The starting design was a 125-residue nanobody modelled against a ChrR-like cupin domain-containing protein from Piscirickettsiaceae. It sat mainly on target loops, with CDR3 making most of the contacts.

Target sequence: MFVIKSEDNEYVESGIDGISQSSLWDNGTNGGTSLVRLKANAYFPSHSHPGWEQAYVLAGTINVGNVTLNKGDYLFAEPGDIHDARALEDTELLVFTEKGIELLENS

Starting nanobody: QVQLVESGGGVVQPGRSLRLSCAASGSIKGIIETGWYRQAPGKQRELVASIYIKLGYENYADSVKGRFTISRDNSKNTMYLQMNSLKPEDTAVYYCYAKQPAPEFSFPGVSKRYWGQGTQVTVSS

Structure prediction before any mutation:
């Protein structure tokens, strides 16, 4: 058992403007659990999912592909899913992936 | 980024063995996963074998399980695919690959895949 207190979260800025992440757990297959923060209008480009992904909206509103998620909503993405995401307001997600995500070869 | 070079391909009779090598060079740190794909003419590229570096998990396609073995020599930054009991159905171009953290990101969980040039294996009956 290990615990990370919320005041100890360390957010790392991404190479994508307005998106940062705090890594909570590494599962050894490039996946694990993270907190993701997106500023309003931040855009995550299309990416592939080698394994499943679970996301829970802690705050805000986000489009994932063609689906709008609000605070309290849950997303499950199957292996092989490809989607993008755009925050409609400042948004915070709890994200769990089996095998991380992979940038597309031509992107 | 990593650079990968395959060797060891060739033409063999059914039932024989080959060992493929994949030498890694350049930026070799942080490799998450490495392995082999193959592509027969007119078919999609398919996974043959892989290994996750951190925990050593190995995966094999059902069609090669028990016949093929992936291995590594860390001192030479070289990965191997030992192919035993070769069948005509194993005829393909074999590509080694590696996944590394995407250099555009400062946090884990986002990767890019890199490929070698491929080496031809032909099993002729």
């Amino acid at each position: 058992m290990f615990v990370i207190k919320s005041e100890d979260n360390e957010y790392v800025e991404s190479g994508i403007d307005g998106i940062s992440q705090s890594s909570l757990w590494d599962n050894g297959t490039n996946g694990g659990t993270s907190l993701v923060r997106l500023k309003a209008n931040a855009y995550f480009p299309s990416h592939s999912h080698p394994g499943w992904e679970q996301a829970y909206v802690l705050a805000g509103t986000i489009n994932v592909g063609n689906v709008t998620l609000n605070k309290g909503d849950y997303l499950f993405a199957e292996p092989g899913d490809i989607h993008d995401a755009r925050a409609l307001e400042d948004t915070e997600l709890l994200v769990f992936t089996e095998k991380g995500i992979e940038l597309l070869e031509n992107s | 980024q990593v650079q990968l070079v395959e060797s060891g391909g060739g033409v063999v009779q059914p039932g024989r063995s080959l060992r493929l090598s994949c030498a890694a060079s350049g930026s070799i740190k942080g490799i998450i996963e490495t392995g082999w794909y193959r592509q027969a003419p007119g078919k999609q590229r398919e996974l043959v074998a892989s290994i996750y570096i951190k925990l050593g998990y190995e995966n094999y396609a059902d069609s090669v399980k028990g016949r093929f073995t992936i291995s590594r020599d860390n001192s030479k930054n070289t990965m191997y695919l030992q192919m035993n009991s070769l069948k005509p159905e194993d005829t393909a171009v074999y590509y080694c690959y590696a996944k590394q953290p995407a250099p555009e990101f400062s946090f884990p969980g986002v990767s890019k895949r890199y490929w070698g040039q491929g080496t031809q294996v032909t099993v002729s009956s």

Residues are numbered sequentially along each chain, not by an antibody scheme. In CDR3, Phe105 and Phe107 packed around the target's Val12 to Gln21 stretch, while Gly109 to Arg113 ran alongside target Ile101 to Leu103. CDR1 and CDR2 met the target between Asp26 and Asn30. Every structure here, and every gain or loss in binding, is a computational estimate rather than a measurement. All mutations were in the nanobody, and each candidate was built from and compared with the working design, the best up to that point.

Histidine in place of Phe105, with threonine in place of Phe107, probably impaired binding. Phe105 had packed against target Ile16, Phe44 and Leu103, and Phe107 against Val12, Ser14 and Gln21. The candidate could not be placed reliably, perhaps because smaller, more polar side chains covered this surface poorly.

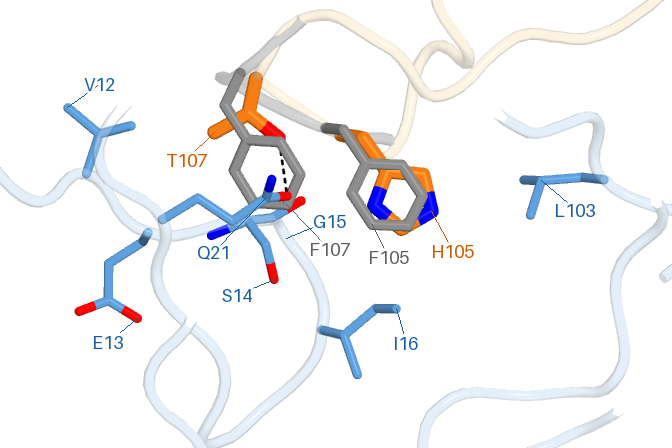
Histidine at 105 and threonine at 107 near target Ser14, Ile16 and Gln21, with old side chains gray, new ones orange and target residues blue. Each close-up shows one of several predicted models, with close polar atoms joined by dashes; the text counts only contacts that most of the models share.

Threonine in place of Glu104, with glutamate in place of Arg113, greatly reduced predicted binding and left the pose uncertain. Glu104 had bonded backbone to backbone with target Gly15, and Arg113 had formed a salt bridge with target Glu102. Putting like charges together was a plausible cause, though untested alone.

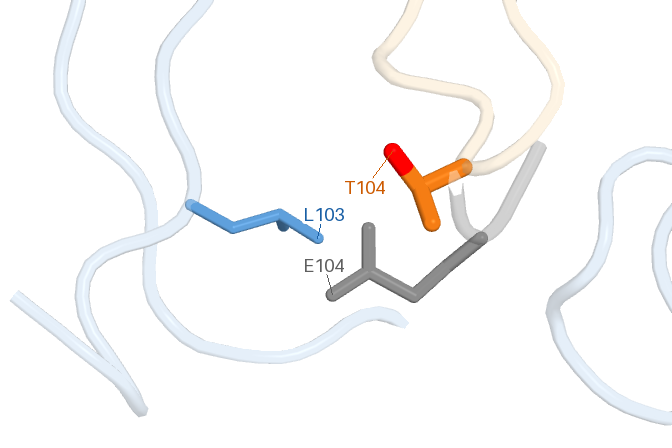
Threonine at 104, shown with target Leu103.

Leucine in place of Gly109, with methionine in place of Val110, was a predicted step back. Gly109 had made a backbone hydrogen bond with target Ile101, and Val110 had packed on Ile101 and Leu103. No dependable pose emerged, but added bulk may have crowded this close approach of the chains.

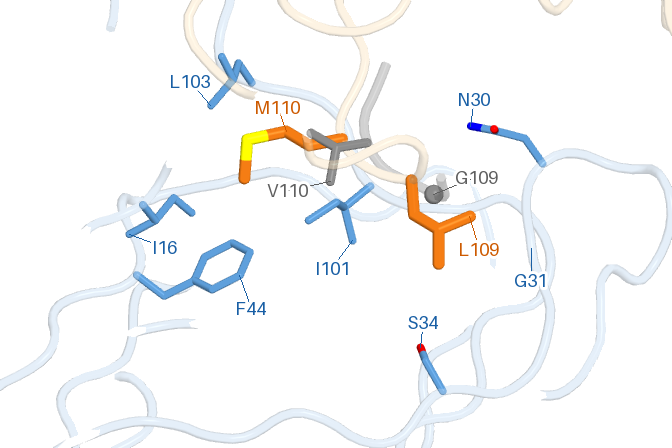
Leucine at 109 and methionine at 110 among target Asn30, Phe44, Ile101 and Leu103.

Valine in place of Ile32, with tyrosine in place of Phe105, seemed to disfavor the modelled complex. Ile32 had rested against target Asn30. The new arrangement was unresolved, although tyrosine's hydroxyl might have suited the nonpolar surroundings of Phe105 poorly.

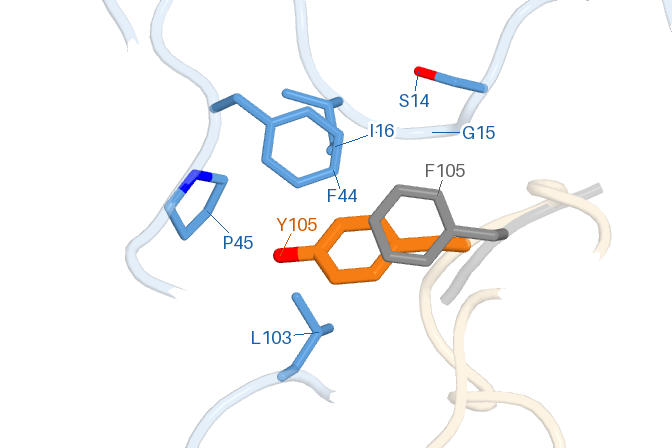
Tyrosine at 105 near target Ile16, Phe44 and Leu103.

Carrying valine in place of Ile32 and leucine in place of Val110, the nanobody was predicted to attach more firmly. Both residues kept their target partners, Asn30 for Val32 and Ile101 and Leu103 for Leu110, where the longer side chain may have fitted better. Nearby, binder Ser106 gained a backbone hydrogen bond with target Ser14, while Phe105 traded target Phe44 for Gly15. This became the working design, and valine's presence in it cast suspicion on tyrosine in the previous candidate.

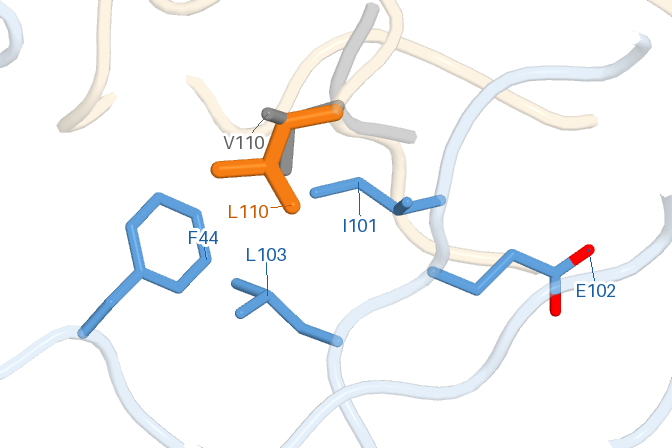
Leucine at 110 beside target Phe44, Ile101 and Leu103.

Tyrosine in place of Phe105, with arginine in place of Phe107, probably impaired binding severely. Phe107 had by now been packing on target Ser14, Gln21, Val36, Phe44 and Ile101. The model gave no trustworthy placement, but burying a charge in that largely hydrophobic site would likely have been costly.

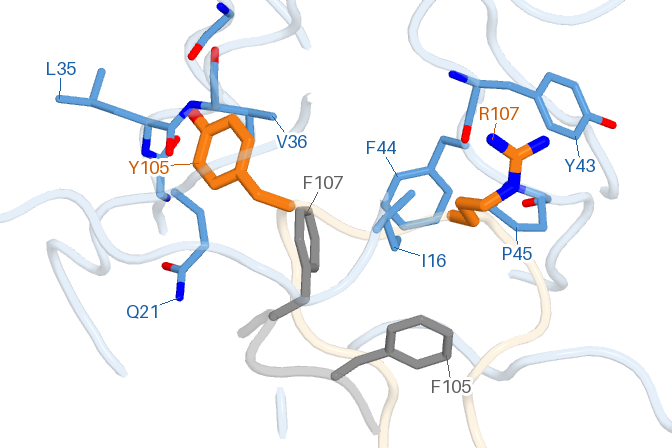
Tyrosine at 105 and arginine at 107, overlaid on the earlier pose, near target Ile16, Gln21, Val36 and Phe44.

Isoleucine in place of both Ser106 and Leu110 sharply reduced predicted binding. Ser106 had bonded through its backbone to target Ser14 and Gln21, and Leu110 had covered target Ile101 and Leu103. Branching close to the backbone may have disturbed either fit, but the pose was too doubtful to tell.

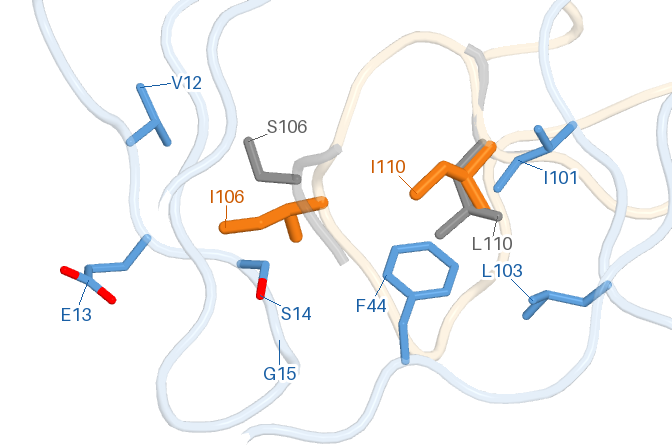
Isoleucines at 106 and 110 with target Ser14, Ile101 and Leu103.

Leucine in place of Ser106, with histidine in place of Phe107, was a large predicted regression, again without a settled pose. Leucine brought a greasy side chain toward the target's polar Ser14, while histidine put a polar ring by target Val36 and Phe44. Either could have been a mismatch.

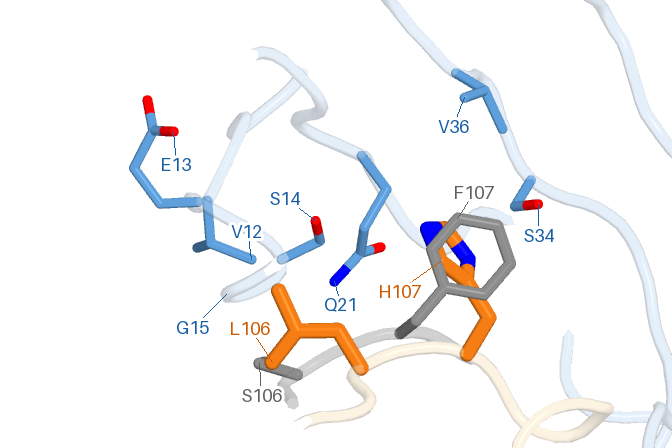
Leucine at 106 and histidine at 107, overlaid on the earlier pose, near target Ser14, Gln21 and Val36.

Serine in place of Leu55, with arginine in place of Lys112, seemed to favor the modelled complex. Leu55 had only packed on target Gly28, whereas serine also hydrogen-bonded to its backbone, plausibly a better match for an exposed turn. Arg112 lay against target Leu103 as lysine had. Both mutations were carried forward, their separate effects unknown.

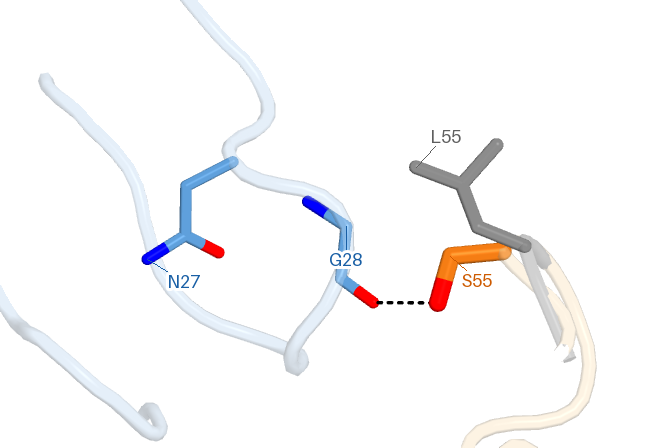
Serine at 55 beside target Asn27 and Gly28.

With tyrosine in place of Pro108 and threonine in place of Ser111, the nanobody was expected to hold the target more firmly. Proline had packed on target Gln21 and Ser34. Tyrosine bonded to Gln21 through its backbone, packed on Asp26, Asn30 and Gly31, and hydrogen-bonded to Asp26 and the Gly31 backbone. Thr111 kept the backbone pairing with target Ile101 and Leu103 and added a side-chain bond to the Ile101 backbone. Either set of new bonds may have helped, and both mutations were retained.

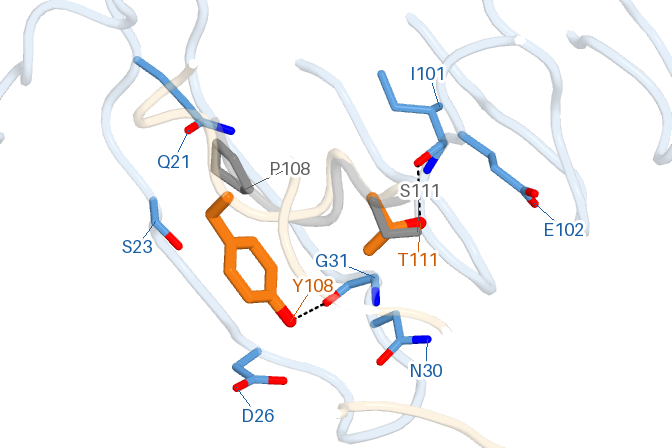
Tyrosine at 108 and threonine at 111 with target Gln21, Asp26, Asn30, Gly31 and Ile101.

Threonine in place of Ser106, with methionine in place of Gly109, probably weakened binding a great deal. Both kept their backbone bonds, while threonine gained a bond to the backbone of target Glu13 and methionine packed on target Asn30. However, binder Tyr108 lost its hydrogen bond to target Asp26, possibly because methionine crowded the same loop.

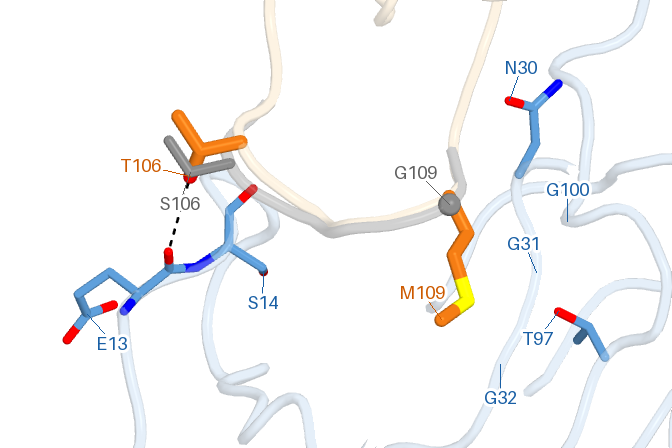
Threonine at 106 and methionine at 109 near target Glu13, Ser14 and Asn30.

Histidine in place of Glu33, with leucine in place of Thr111, reduced predicted binding. Glu33 had hydrogen-bonded to target Asn30, which histidine only grazed. Leucine kept the backbone pairing and reached Asn30, but had no hydroxyl for the backbone of target Ile101. The extra packing apparently did not repay the lost polar bonds.

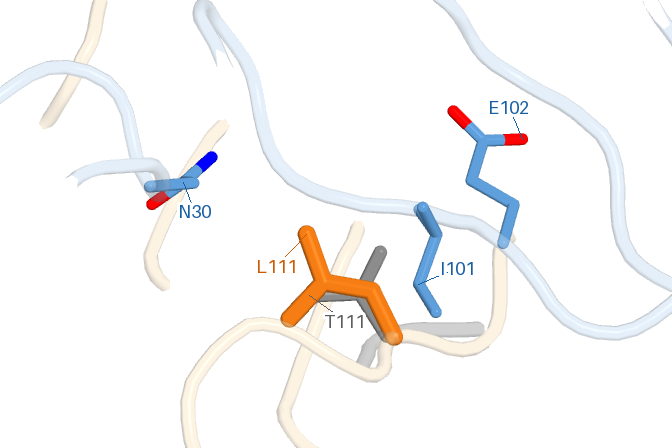
Leucine at 111 among target Asn30, Ile101 and Glu102.

Isoleucine in place of Tyr57, with asparagine in place of Ser106, was a predicted improvement. Position 57 remained at the fringe of the target's Thr29 loop, and asparagine kept serine's backbone bond and packing with target Ser14. Framework Trp115 regained a hydrogen bond to target Glu105, but otherwise the contacts offered little explanation. Both mutations joined the working design.

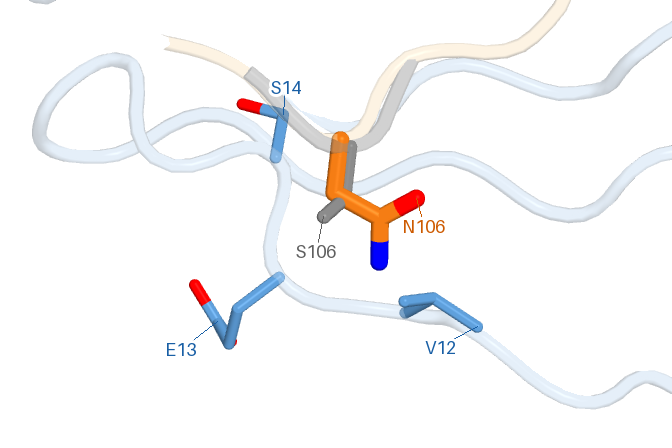
Asparagine at 106 alongside target Val12, Glu13 and Ser14.

Threonine in place of Lys99, with valine in place of Phe107, seemed to make the modelled complex less favorable. Threonine gave up the salt bridge with target Glu102. Valine still touched target Ser14 and Phe44 but no longer Gln21 or Val36. Both losses could have contributed, as could the loss of binder Glu33 and Tyr52 contacts with target Asn30.

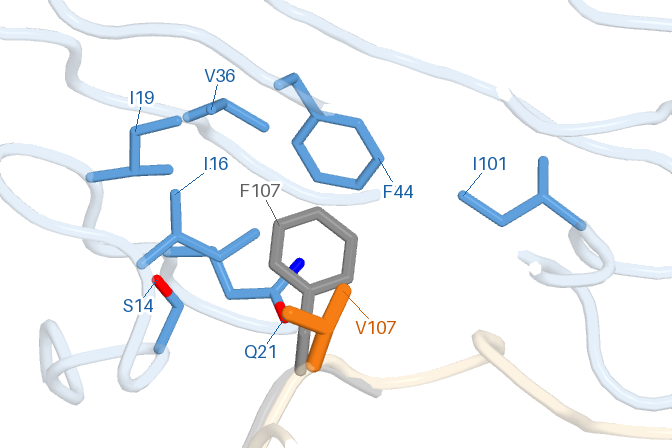
Valine at 107 facing target Ser14, Gln21, Val36 and Phe44.

Carrying valine in place of Phe107 and proline in place of Tyr108, the nanobody was predicted to attach less firmly. Valine reached only target Ser14, and proline only target Gln21, abandoning Asp26, Asn30 and Gly31. The shorter side chains presumably left both sites underfilled.

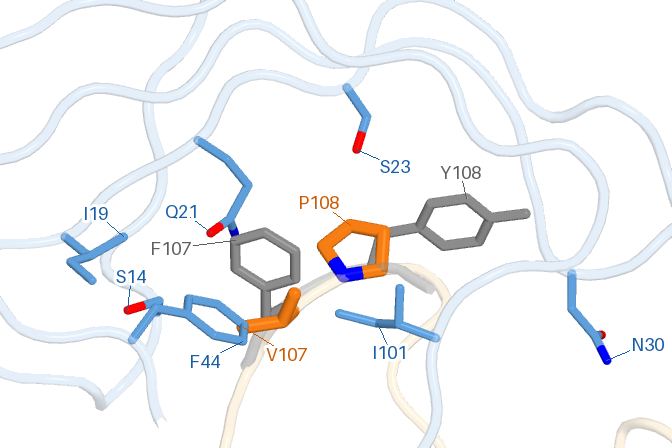
Valine at 107 and proline at 108 with target Ser14, Gln21, Asn30 and Phe44.

Lysine in place of Tyr52, with valine in place of Ile57, probably impaired binding heavily. Tyr52 had packed on target Thr29 and Asn30, and neither new residue held a lasting contact. Binder Val32 and Glu33 also lost target Asn30, and Ser55 lost its bond to target Gly28. Since Ile57 had been peripheral, the ring at 52 was the likelier support for this patch.

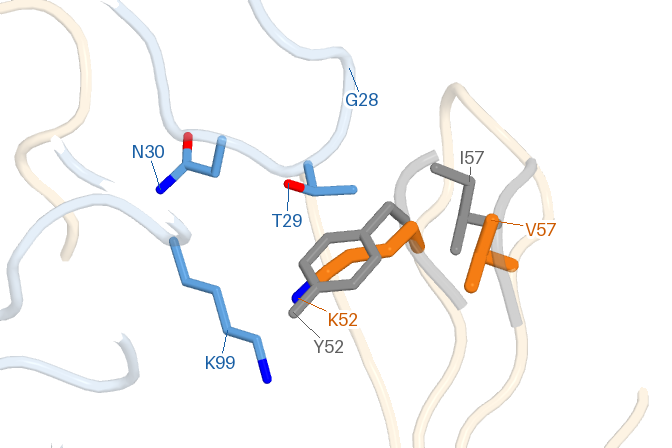
Lysine at 52 and valine at 57 near target Gly28, Thr29 and Asn30.

Histidine in place of Asn106, with methionine in place of Phe107, lowered predicted binding. Histidine kept the backbone bond to target Ser14 but not the packing, and binder Trp115 lost its bond to target Glu105. Methionine reached the same target residues as phenylalanine, though a flexible chain may have filled the site less well than a ring.

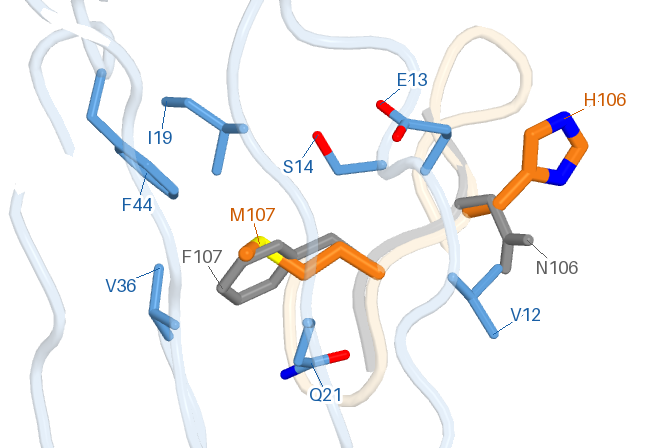
Histidine at 106 and methionine at 107 near target Ser14, Gln21, Val36 and Phe44.

The best design overall carried Val32, Ser55, Ile57, Asn106, Tyr108, Leu110, Thr111 and Arg112. Its predicted binding was far better than the starting design's, and its interface was modelled with confidence.

Final nanobody: QVQLVESGGGVVQPGRSLRLSCAASGSIKGIVETGWYRQAPGKQRELVASIYIKSGIENYADSVKGRFTISRDNSKNTMYLQMNSLKPEDTAVYYCYAKQPAPEFNFYGLTRRYWGQGTQVTVSS

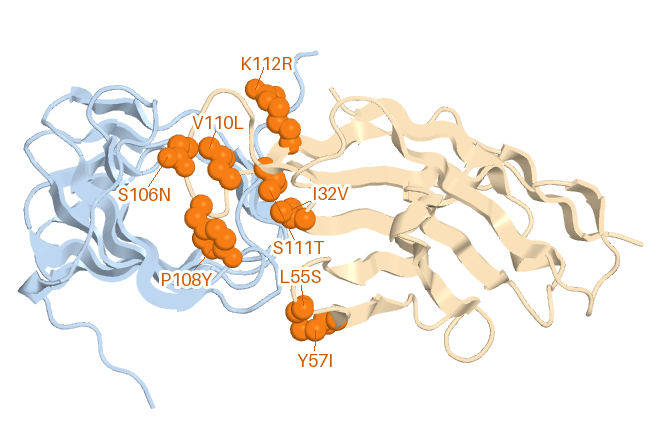
The final complex, with the target pale blue, the nanobody pale orange and side chains that differ from the start as orange spheres.

Mutations always came in pairs, so preferences at single positions remained inferences. The predictions favored a CDR3 that paired its backbone with target Ser14, Ile101 and Leu103 and covered the neighbouring hydrophobic surface. That meant phenylalanine at binder position 105 against target Ile16 and Leu103, phenylalanine at 107 against Val36 and Phe44, and leucine at 110 against Ile101 and Leu103. They also favored asparagine at 106, glycine at 109, a hydroxyl at 111, and tyrosine at 108 reaching target Asp26 and Gly31.

Around this core, the favored design met the target's acids with positive charges, Lys54 for Asp26, and Lys99 and Arg113 for Glu102. It held the target's Gly28 to Asn30 loop with the ring of Tyr52 and the hydrogen bonds of Glu33 and Ser55. The predictions argued against replacing either phenylalanine or Tyr52, adding bulk at 109, putting branched side chains at 106, removing the hydroxyl at 111, or facing target Glu102 with a negative charge.